Interviewer: What chemical problem does this site pose for a binder?

Designer: It is a mixed surface. Greasy helix faces and a cluster of aromatic rings want to be covered, yet lysines, histidines and exposed backbone sit close by and need polar partners. A binder has to bury the first without stranding the second.

Interviewer: The target is a DUF2358 domain-containing protein from Thiomicrorhabdus, and the binder is a three-helix miniprotein of 64 residues. Here are the sequences.

Target: MNSQITNILLKQENLKINLEAYASAFENLSSENYRITLEPLFCEQVFFQDPFNKVTGKEATLNIFAHMFSTLQSPKFTVTHACLQRARKAHRINQTEFIGMLYWQFEFSTQNSKKMHCFDGMSKVTFNRQGLISSHIDYWDPTEVVYEKVPLLSWLVKKVRQKLSVPT

Starting binder: SDAEVARYKAQAAEELRSQGYSQEAVDVAGQIVEIASKIIDGEDEPGDVQRLMYLLVELDDLLQ

Computed backbone of the complex, before any changes:
Amino acid sequence: MNSQITNILLKQENLKINLEAYASAFENLSSENYRITLEPLFCEQVFFQDPFNKVTGKEATLNIFAHMFSTLQSPKFTVTHACLQRARKAHRINQTEFIGMLYWQFEFSTQNSKKMHCFDGMSKVTFNRQGLISSHIDYWDPTEVVYEKVPLLSWLVKKVRQKLSVPT
Amino acid sequence: SDAEVARYKAQAAEELRSQGYSQEAVDVAGQIVEIASKIIDGEDEPGDVQRLMYLLVELDDLLQ
Repeated sequence: MNSQITNILLKQENLKINLEAYASAFENLSSENYRITLEPLFCEQVFFQDPFNKVTGKEATLNIFAHMFSTLQSPKFTVTHACLQRARKAHRINQTEFIGMLYWQFEFSTQNSKKMHCFDGMSKVTFNRQGLISSHIDYWDPTEVVYEKVPLLSWLVKKVRQKLSVPT
Repeated sequence: SDAEVARYKAQAAEELRSQGYSQEAVDVAGQIVEIASKIIDGEDEPGDVQRLMYLLVELDDLLQ
């Protein structure tokens, strides 16, 4: 096995450890620990995206979690699956970033109700050569039934998305 | 405007009530209208985007 293929396989094992650590960190987040837990995992210019947010930078990303904890009661992630990019293209890969995928369930209540809500989603997580997270992109859709049942709200949400998408 | 927000809240309420949804769904929809309108007008407060996101999930669950 040549040294390039061996190095890619060793990086894959390190990425598995890093992805599992990130999944575990998410499952243990609290309002008290999220900065200390997440800050050392992100690179300085981490990109974070979810259905409404696109931010770059560690502090901007941590602020998204700050707002989650200030808004919700008892927010909790359960990460049920963690997957890595397979090394099927190892011979042609000269890449500085590596991809992991998390599938999770998120539970929360609001300050106005004890009712628990749950939804699931996926995250594409990219690690740089130092093993830090350089990108985190959430895929979930809060609007599928709302679009069908309440046309006014679907229109308003589209306008919000347009507003948040800064024109060039 | 306050009048425009009130009109949107009344319209969302009618859309939900005509389908037999709960008052809880109506109240959540009203909060969504308020926050969305603030974001559209550039008058949102820190965390309003996150509040909108989670209210949408809450409403989606109530409409199941």

Designer: One caution: the structures and the verdicts on binding here are all computed, and none has been measured.

Interviewer: The first mutant has glutamine in place of Pro46, serine in place of Asp61 and tyrosine in place of Leu62. In the starting binder, Pro46 only grazes the target's His67, Asp61 hydrogen-bonds to His117, and Leu62 just reaches Lys115. Is predicted binding lower or higher after these mutations?

Designer: Neither; it is predicted to be essentially the same, so the start remains the running best. Gln46 now rests on His67, Ser61 keeps the hydrogen bond to His117, and Tyr62 covers Lys115 and His117. Elsewhere the binder's Leu52 loses the target's Phe52, and Tyr54 loses Phe106. Gains and losses may simply offset each other.

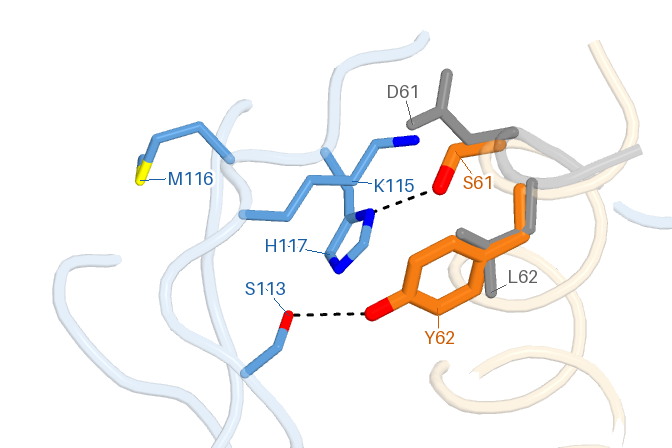
Serine in place of Asp61 and tyrosine in place of Leu62 on the binder, old side chains gray and new ones orange, with the target's Ser113, Lys115, Met116 and His117 in blue. These views use one predicted model apiece and draw its polar contacts as dashes; some don't hold up in repeat predictions, and the text doesn't count them.

Interviewer: Next, leucine in place of Ile40, glutamine in place of Met53 and phenylalanine in place of Leu62. Ile40, on helix 2, covers the target's Lys159 and Val160. Met53, on helix 3, lies against Asp50, Phe52 and Trp140, and Leu62 is the residue just reaching Lys115. Any predicted binding penalty?

Designer: None; it's a predicted bonus, and a plain one. This mutant becomes the running best. Leu40 adds Lys163 to its contacts, Gln53 hydrogen-bonds to Asp50 and Asn53 while still covering Phe52 and Trp140, and Phe62 touches little more than Leu62 did. A polar side chain probably suits Asp50 and Asn53 better than methionine does, but the three mutations arrive together, so none earns the credit alone.

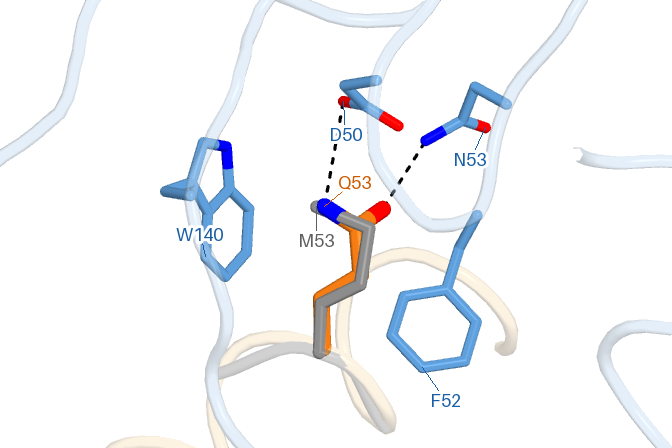
Glutamine in place of the binder's Met53, near the target's Asp50, Phe52, Asn53 and Trp140.

Interviewer: Now valine in place of Ile39, alanine in place of Leu40 and lysine in place of Gly42. Ile39 packs against the target's Val160 and Leu164, Leu40 covers Lys159, Val160 and Lys163, and Gly42 hardly meets Lys163. Is binding impaired?

Designer: Yes, severely impaired, according to the prediction. The running best stays. Val39 keeps both of its contacts and Lys42 adds nothing, but Ala40 loses its side-chain packing and keeps only a hydrogen bond from its own backbone to Lys163. Alanine is probably too small to cover this patch, though the mutant doesn't isolate it.

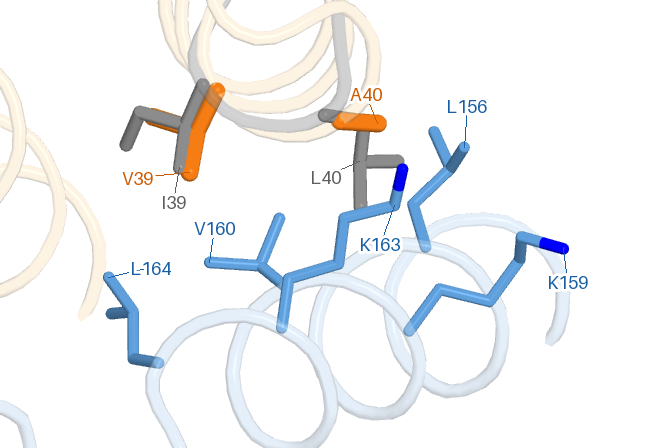
Valine in place of the binder's Ile39 and alanine in place of Leu40, with the target's Leu156, Lys159, Val160, Lys163 and Leu164.

Interviewer: Three on helix 3: arginine in place of Tyr54, proline in place of Leu56 and glutamine in place of Leu63. Tyr54 sits among the target's Met68, Leu72, Phe106 and Phe108. Leu56 packs on Phe52, Thr143 and Val157, and Leu63 on Val145, Val146 and Lys149. True or false: this strengthens predicted binding?

Designer: False; binding is predicted to get much weaker, and the running best is unchanged. The whole binder shifts. Arg54 finds no lasting partner, Pro56 ends up against Val146 and Tyr147, and Gln63 hydrogen-bonds to Lys149. Proline tends to break helices, which may explain the shift, but the other two mutations also remove greasy contacts.

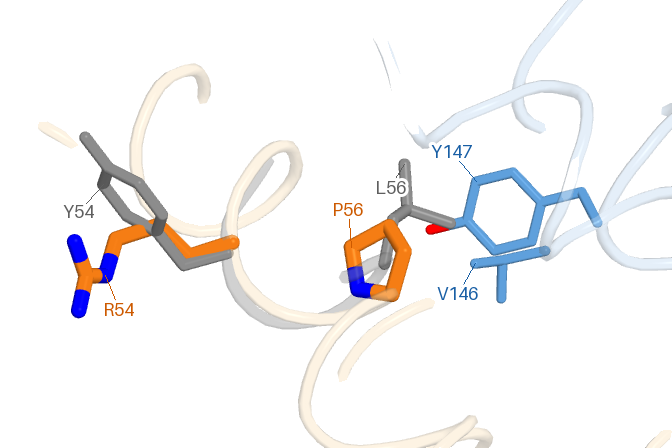
Arginine in place of the binder's Tyr54 and proline in place of Leu56, the old binder laid onto the new pose, with the target's Val146 and Tyr147.

Interviewer: A single mutation: histidine in place of Phe62, which only skims the target's Lys115. Would it tighten or loosen the predicted grip?

Designer: Loosen it, by a plain margin in the predictions, so Phe62 stays in the running best. His62 has no steady contact with the target. Nearby, the binder's Glu58 loses hydrogen bonds to Thr110 and Asn112, and Gln53 loses its bond to Asn53. Histidine is smaller and more polar than phenylalanine, so it may cover this edge less well.

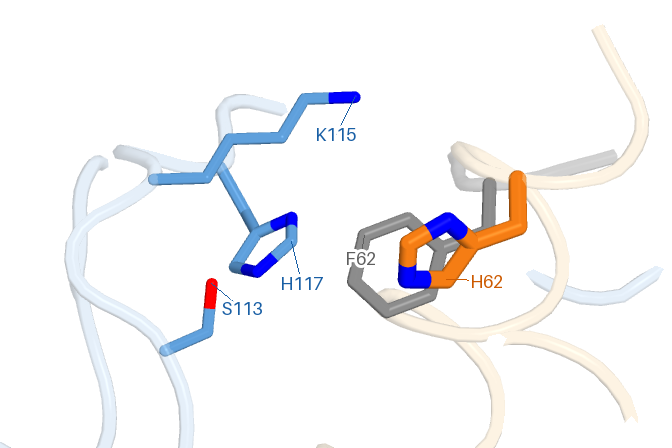
Histidine in place of the binder's Phe62, beside the target's Ser113, Lys115 and His117.

Interviewer: Then alanine in place of Glu15, glutamine in place of Leu40 and isoleucine in place of Leu63. Glu15, on helix 1, packs on the target's Val150; Leu40 covers Lys159, Val160 and Lys163; Leu63 covers Val145, Val146 and Lys149. How does this change the expected affinity?

Designer: It probably lowers it, and by a lot. The running best holds. The model can't place this mutant reliably, so there are no new contacts to interpret. Polar Gln40 may fit the greasy part of its patch poorly, but any of the three could be responsible.

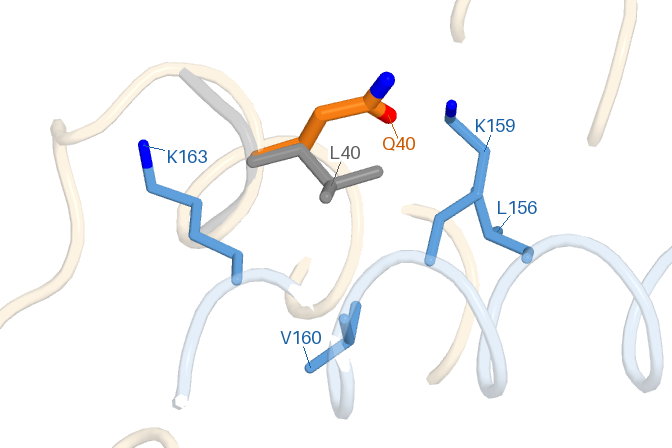
Glutamine in place of the binder's Leu40, laid onto the running best's pose, with the target's Leu156, Lys159, Val160 and Lys163.

Interviewer: Glutamine in place of Asp60, alone. The Asp60 side chain hydrogen-bonds to the backbone of the target's Val145 and also packs on that residue. Is predicted binding lower or higher?

Designer: Neither; the prediction is essentially level, and the running best keeps Asp60. Gln60 still packs on Val145 and shifts its hydrogen bond to the backbone of Glu144. Both side chains are polar enough to serve exposed backbone, so a negative charge seems unnecessary here.

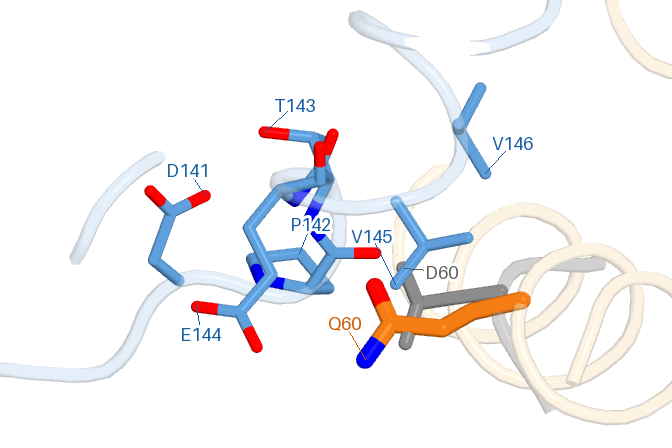
Glutamine in place of the binder's Asp60, with the target's Asp141, Pro142, Thr143, Glu144, Val145 and Val146.

Interviewer: Asparagine in place of Leu52, glutamate in place of Phe62 and alanine in place of Leu63. Leu52 packs on the target's Phe52 and Val160, Phe62 skims Lys115, and Leu63 covers Val145, Val146 and Lys149. Any predicted penalty?

Designer: Yes, a large one is predicted, and the running best stands. Again the pose is too uncertain to read contacts from. The mutant trades away greasy surface at all three positions, which is a likely cause, but it can't say which loss matters most.

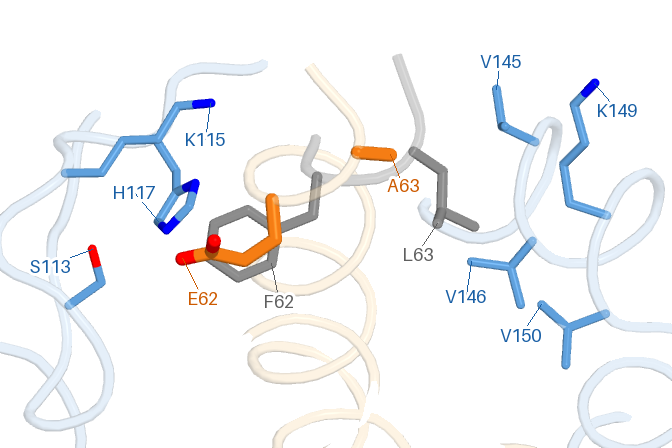
Glutamate in place of the binder's Phe62 and alanine in place of Leu63, laid onto the running best's pose, with the target's Ser113, Lys115, His117, Val145, Val146, Lys149 and Val150.

Interviewer: Glycine in place of Ala29, on helix 2, where the alanine just brushes the target's Leu153. Is binding impaired?

Designer: No, it's predicted to be preserved, without a gain, so Ala29 remains in the running best. Gly29 brushes Leu153 just as lightly, and the binder's Ala12 now packs there too. With so little contact at stake, the small change in size probably matters little.

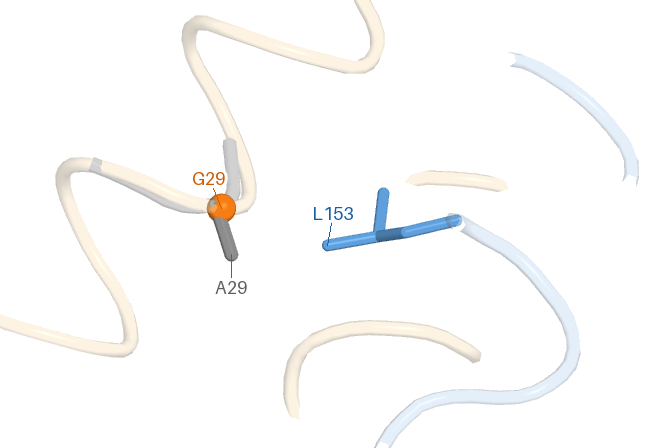
Glycine in place of the binder's Ala29, next to the target's Leu153.

Interviewer: One mutation per helix: tyrosine in place of Gln11, proline in place of Ala36 and glutamine in place of Leu59. They pack on the target's Leu152, Leu156 and Val146 respectively. True or false: predicted binding improves?

Designer: False; it is predicted to get far weaker, and the running best carries on. No trustworthy pose emerges. Proline within helix 2 is a natural suspect because it disturbs helices, but Tyr11 and Gln59 aren't cleared.

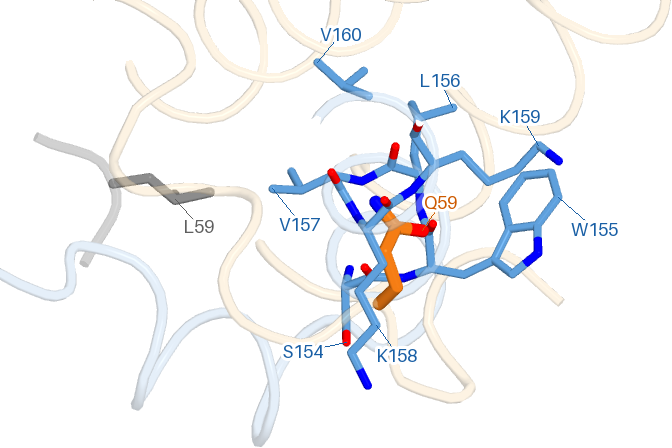
Glutamine in place of the binder's Leu59, laid onto the running best's pose, with the target's Ser154 through Val160.

Interviewer: Threonine in place of Gln50, alone. Gln50, on helix 3, hydrogen-bonds to the target's Asn53 and packs on His67. Would this tighten or loosen the grip?

Designer: Tighten it, and the predicted gain is large. This mutant is the new running best. Thr50 gives up the hydrogen bond to Asn53 but packs on both His67 and Thr71. Nearby, Glu58 gains a hydrogen bond to His117, and Gln53 gains one to the backbone of Phe52. The shorter side chain may fit better, although these modest contact changes don't fully explain so large a gain.

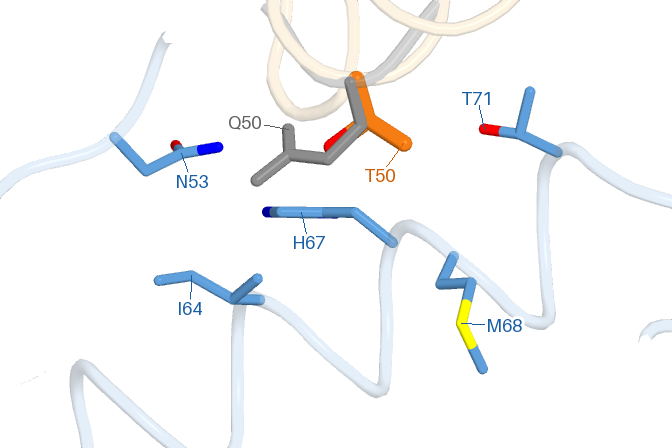
Threonine in place of the binder's Gln50, with the target's Asn53, Ile64, His67, Met68 and Thr71.

Interviewer: Aspartate in place of Glu15, tyrosine in place of Leu16 and phenylalanine in place of Ile39. Glu15 packs on the target's Val150 and its side chain hydrogen-bonds to the backbone of Leu152. Leu16 also packs on Val150, and Ile39 on Val160. How does affinity change?

Designer: It probably drops sharply, by the prediction, and the running best is kept. The pose is unreliable here too. Two side chains become bulky rings, which may crowd the interface, but the shortened acid is in the mix as well.

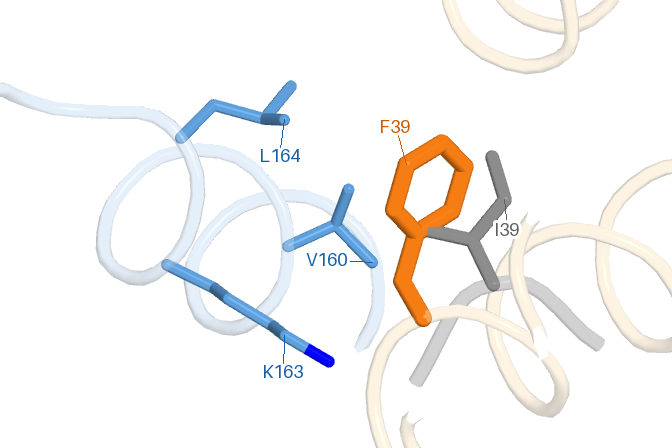
Phenylalanine in place of the binder's Ile39, with the target's Val160, Lys163 and Leu164.

Interviewer: So try aspartate in place of Glu15 by itself, with the same Val150 packing and Leu152 backbone bond at stake. Is predicted binding lower or higher?

Designer: Neither, it's essentially the same in the prediction, and the running best keeps Glu15. Asp15 makes only faint contact with Lys149, Val150 and Pro151, and the hydrogen bond is gone. The shorter acid evidently costs little on its own, so the previous mutant's collapse more likely involves Tyr16, Phe39 or both.

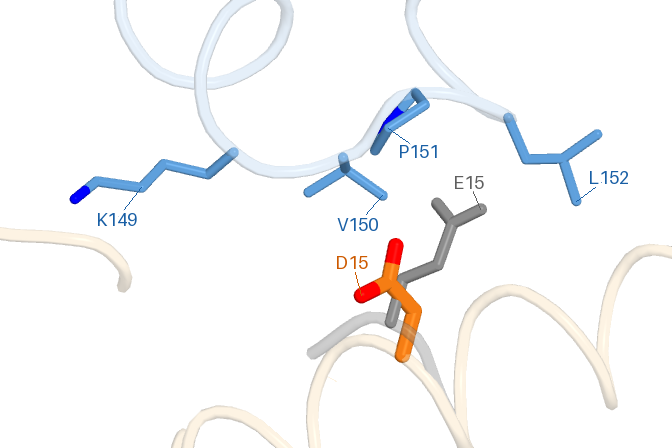
Aspartate in place of the binder's Glu15, with the target's Lys149, Val150, Pro151 and Leu152.

Interviewer: Glutamine in place of Glu15, glutamate in place of Thr50 and phenylalanine in place of Tyr54. Glu15 has the contacts just described, Thr50 packs on the target's His67 and Thr71, and Tyr54 sits among Met68, Leu72, Phe106, Phe108 and Phe119. Any predicted penalty?

Designer: Yes, a heavy one, so the running best doesn't move. Gln15 and Phe54 keep their predecessors' contacts. Glu50 holds His67 and hydrogen-bonds to Asn53, but loses Thr71. That makes the longer, charged Glu50 the likelier problem, though losing tyrosine's hydroxyl could also hurt.

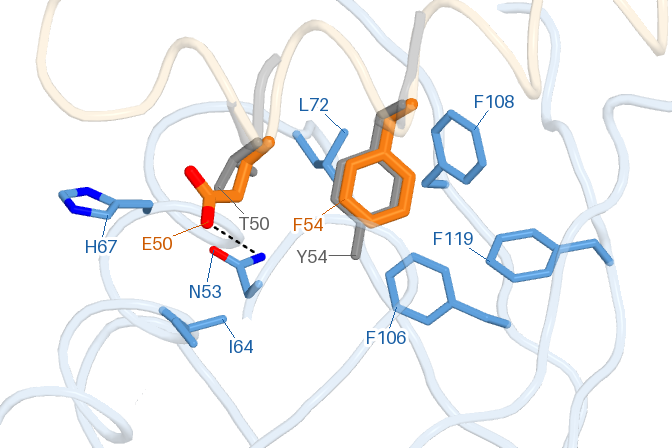
Glutamate in place of the binder's Thr50 and phenylalanine in place of Tyr54, with the target's Asn53, Ile64, His67, Leu72, Phe106, Phe108 and Phe119.

Interviewer: Lysine in place of Val49, lysine in place of Arg51 and glutamine in place of Asp61. Val49 packs on the target's Phe52 and Leu164, Arg51 on Thr71, and Asp61 forms a salt bridge with Lys115 and a hydrogen bond to His117. Is binding impaired?

Designer: Not at all; it's predicted to be plainly enhanced, and this mutant becomes the running best. Both lysines keep the contacts they inherit. Gln61 gives up the salt bridge, but packs on His117 and its side chain hydrogen-bonds to the backbone of Cys118. Thr50 also gains a hydrogen bond to Asn53. Perhaps a neutral polar side chain suits position 61, but the mutant doesn't separate the three.

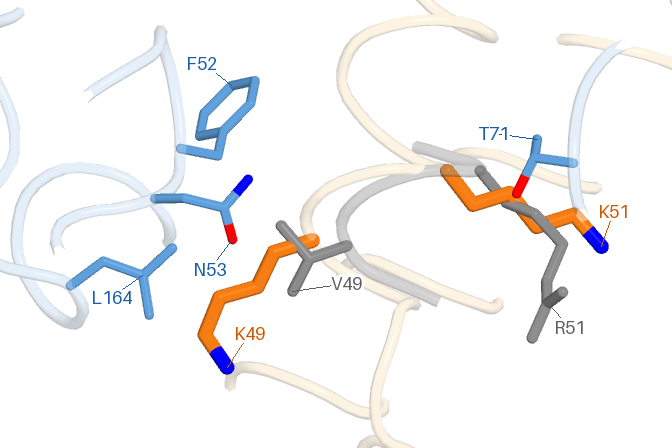
Lysine in place of the binder's Val49 and lysine in place of Arg51, with the target's Phe52, Asn53, Thr71 and Leu164.

Interviewer: Glycine in place of Gln19, isoleucine in place of Glu24 and isoleucine in place of Tyr54. The Gln19 side chain hydrogen-bonds to the backbone of the target's Lys149, Glu24 hydrogen-bonds to Ser113, and Tyr54 packs on Met68, Leu72, Phe106, Phe108 and Trp140. True or false: this strengthens binding?

Designer: False; the prediction is for much weaker binding, and the running best stays put. Gly19 touches nothing steadily and Ile24 only grazes Asn112 and Ser113. Ile54 keeps Met68 and Leu72 but loses all three aromatic partners. Losing the ring probably hurts, alongside two lost polar contacts.

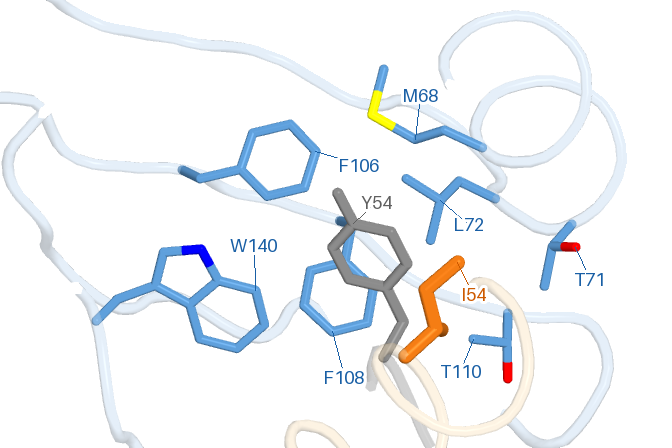
Isoleucine in place of the binder's Tyr54, with the target's Met68, Thr71, Leu72, Phe106, Phe108, Thr110 and Trp140.

Interviewer: Valine in place of Lys49, alone, which restores the starting residue. Lys49 packs on the target's Phe52 and Leu164. Would that tighten or loosen the grip?

Designer: Loosen it, plainly, in the predictions, so Lys49 remains in the running best. Val49 touches the same two residues, while Thr50 loses its hydrogen bond to Asn53. Lysine therefore seems to account for part of the earlier gain. Its long chain can cover greasy surface while its charge stays in water, though the contacts show little of the difference.

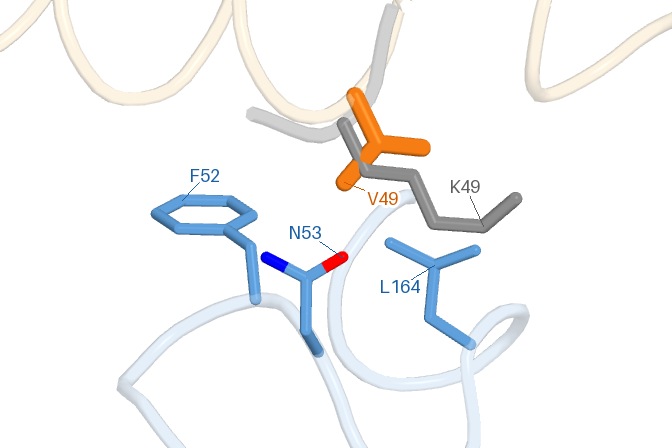
Valine in place of the binder's Lys49, with the target's Phe52, Asn53 and Leu164.

Interviewer: And arginine in place of Lys49, with the same Phe52 and Leu164 contacts to preserve? How does the expected affinity change?

Designer: It probably stays unchanged, and the running best keeps lysine. Arg49 packs on the same two target residues. Both side chains are long and positively charged, which appears to be what counts here.

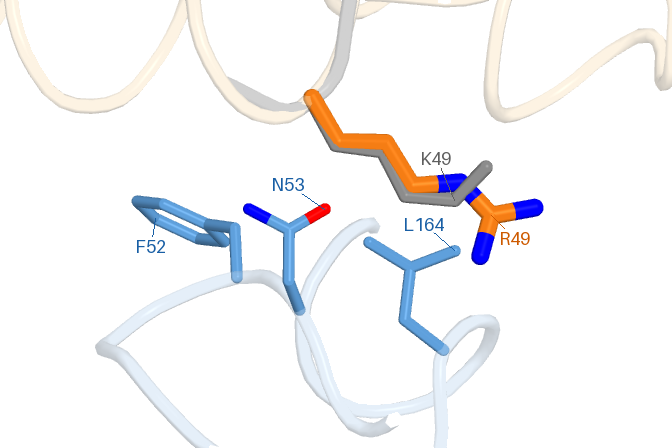
Arginine in place of the binder's Lys49, with the target's Phe52, Asn53 and Leu164.

Interviewer: Which design finishes on top?

Designer: The mutant that brought in Lys49, Lys51 and Gln61. It also carries Leu40, Thr50, Gln53 and Phe62, and its predicted binding is far better than the start's.

Final binder: SDAEVARYKAQAAEELRSQGYSQEAVDVAGQIVEIASKILDGEDEPGDKTKLQYLLVELDQFLQ

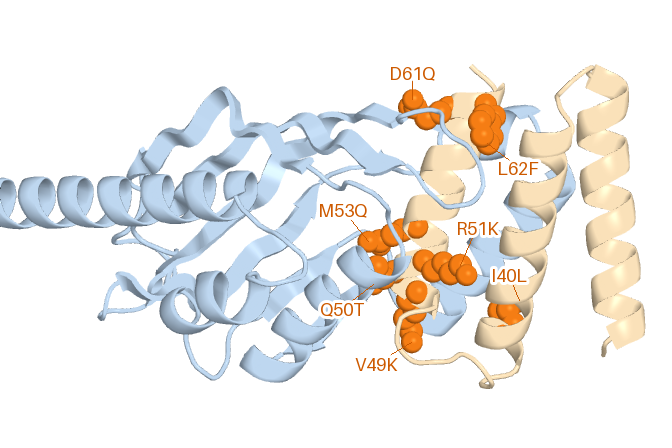
The whole final complex, target in pale blue and binder in pale orange, with the side chains that differ from the start shown as orange spheres.

Interviewer: What does this target want from a binder?

Designer: The predictions favor a greasy, well-shaped helix 3. Tyr54 belongs among the target's aromatic residues: arginine, phenylalanine and isoleucine there all appear in mutants that fail badly, though always with other mutations. Leu52, Leu56, Leu59 and Leu63 cover Phe52 and the valines around Val146, and every mutant that replaces one of them does much worse, again in company. Leu40 on helix 2 looks similar: alanine and glutamine both come with large losses.

The firmest lessons come from single mutations. Position 50 favors compact threonine over glutamine. Position 49 favors a long, positive side chain, lysine or arginine, over valine. Position 62 favors phenylalanine over histidine.

Around the rim, polar side chains pay their way. Gln53 faces Asp50 and Asn53, and Gln61 meets His117 and the Cys118 backbone, though both arrive in groups. Some places are forgiving: aspartate works at 15, glutamine at 60 and glycine at 29.

As for what to avoid, the predictions warn against proline inside the helices, polar replacements for the buried leucines, and probably bulky rings at positions 16 and 39. Those warnings rest on combined mutations, so each deserves a test of its own.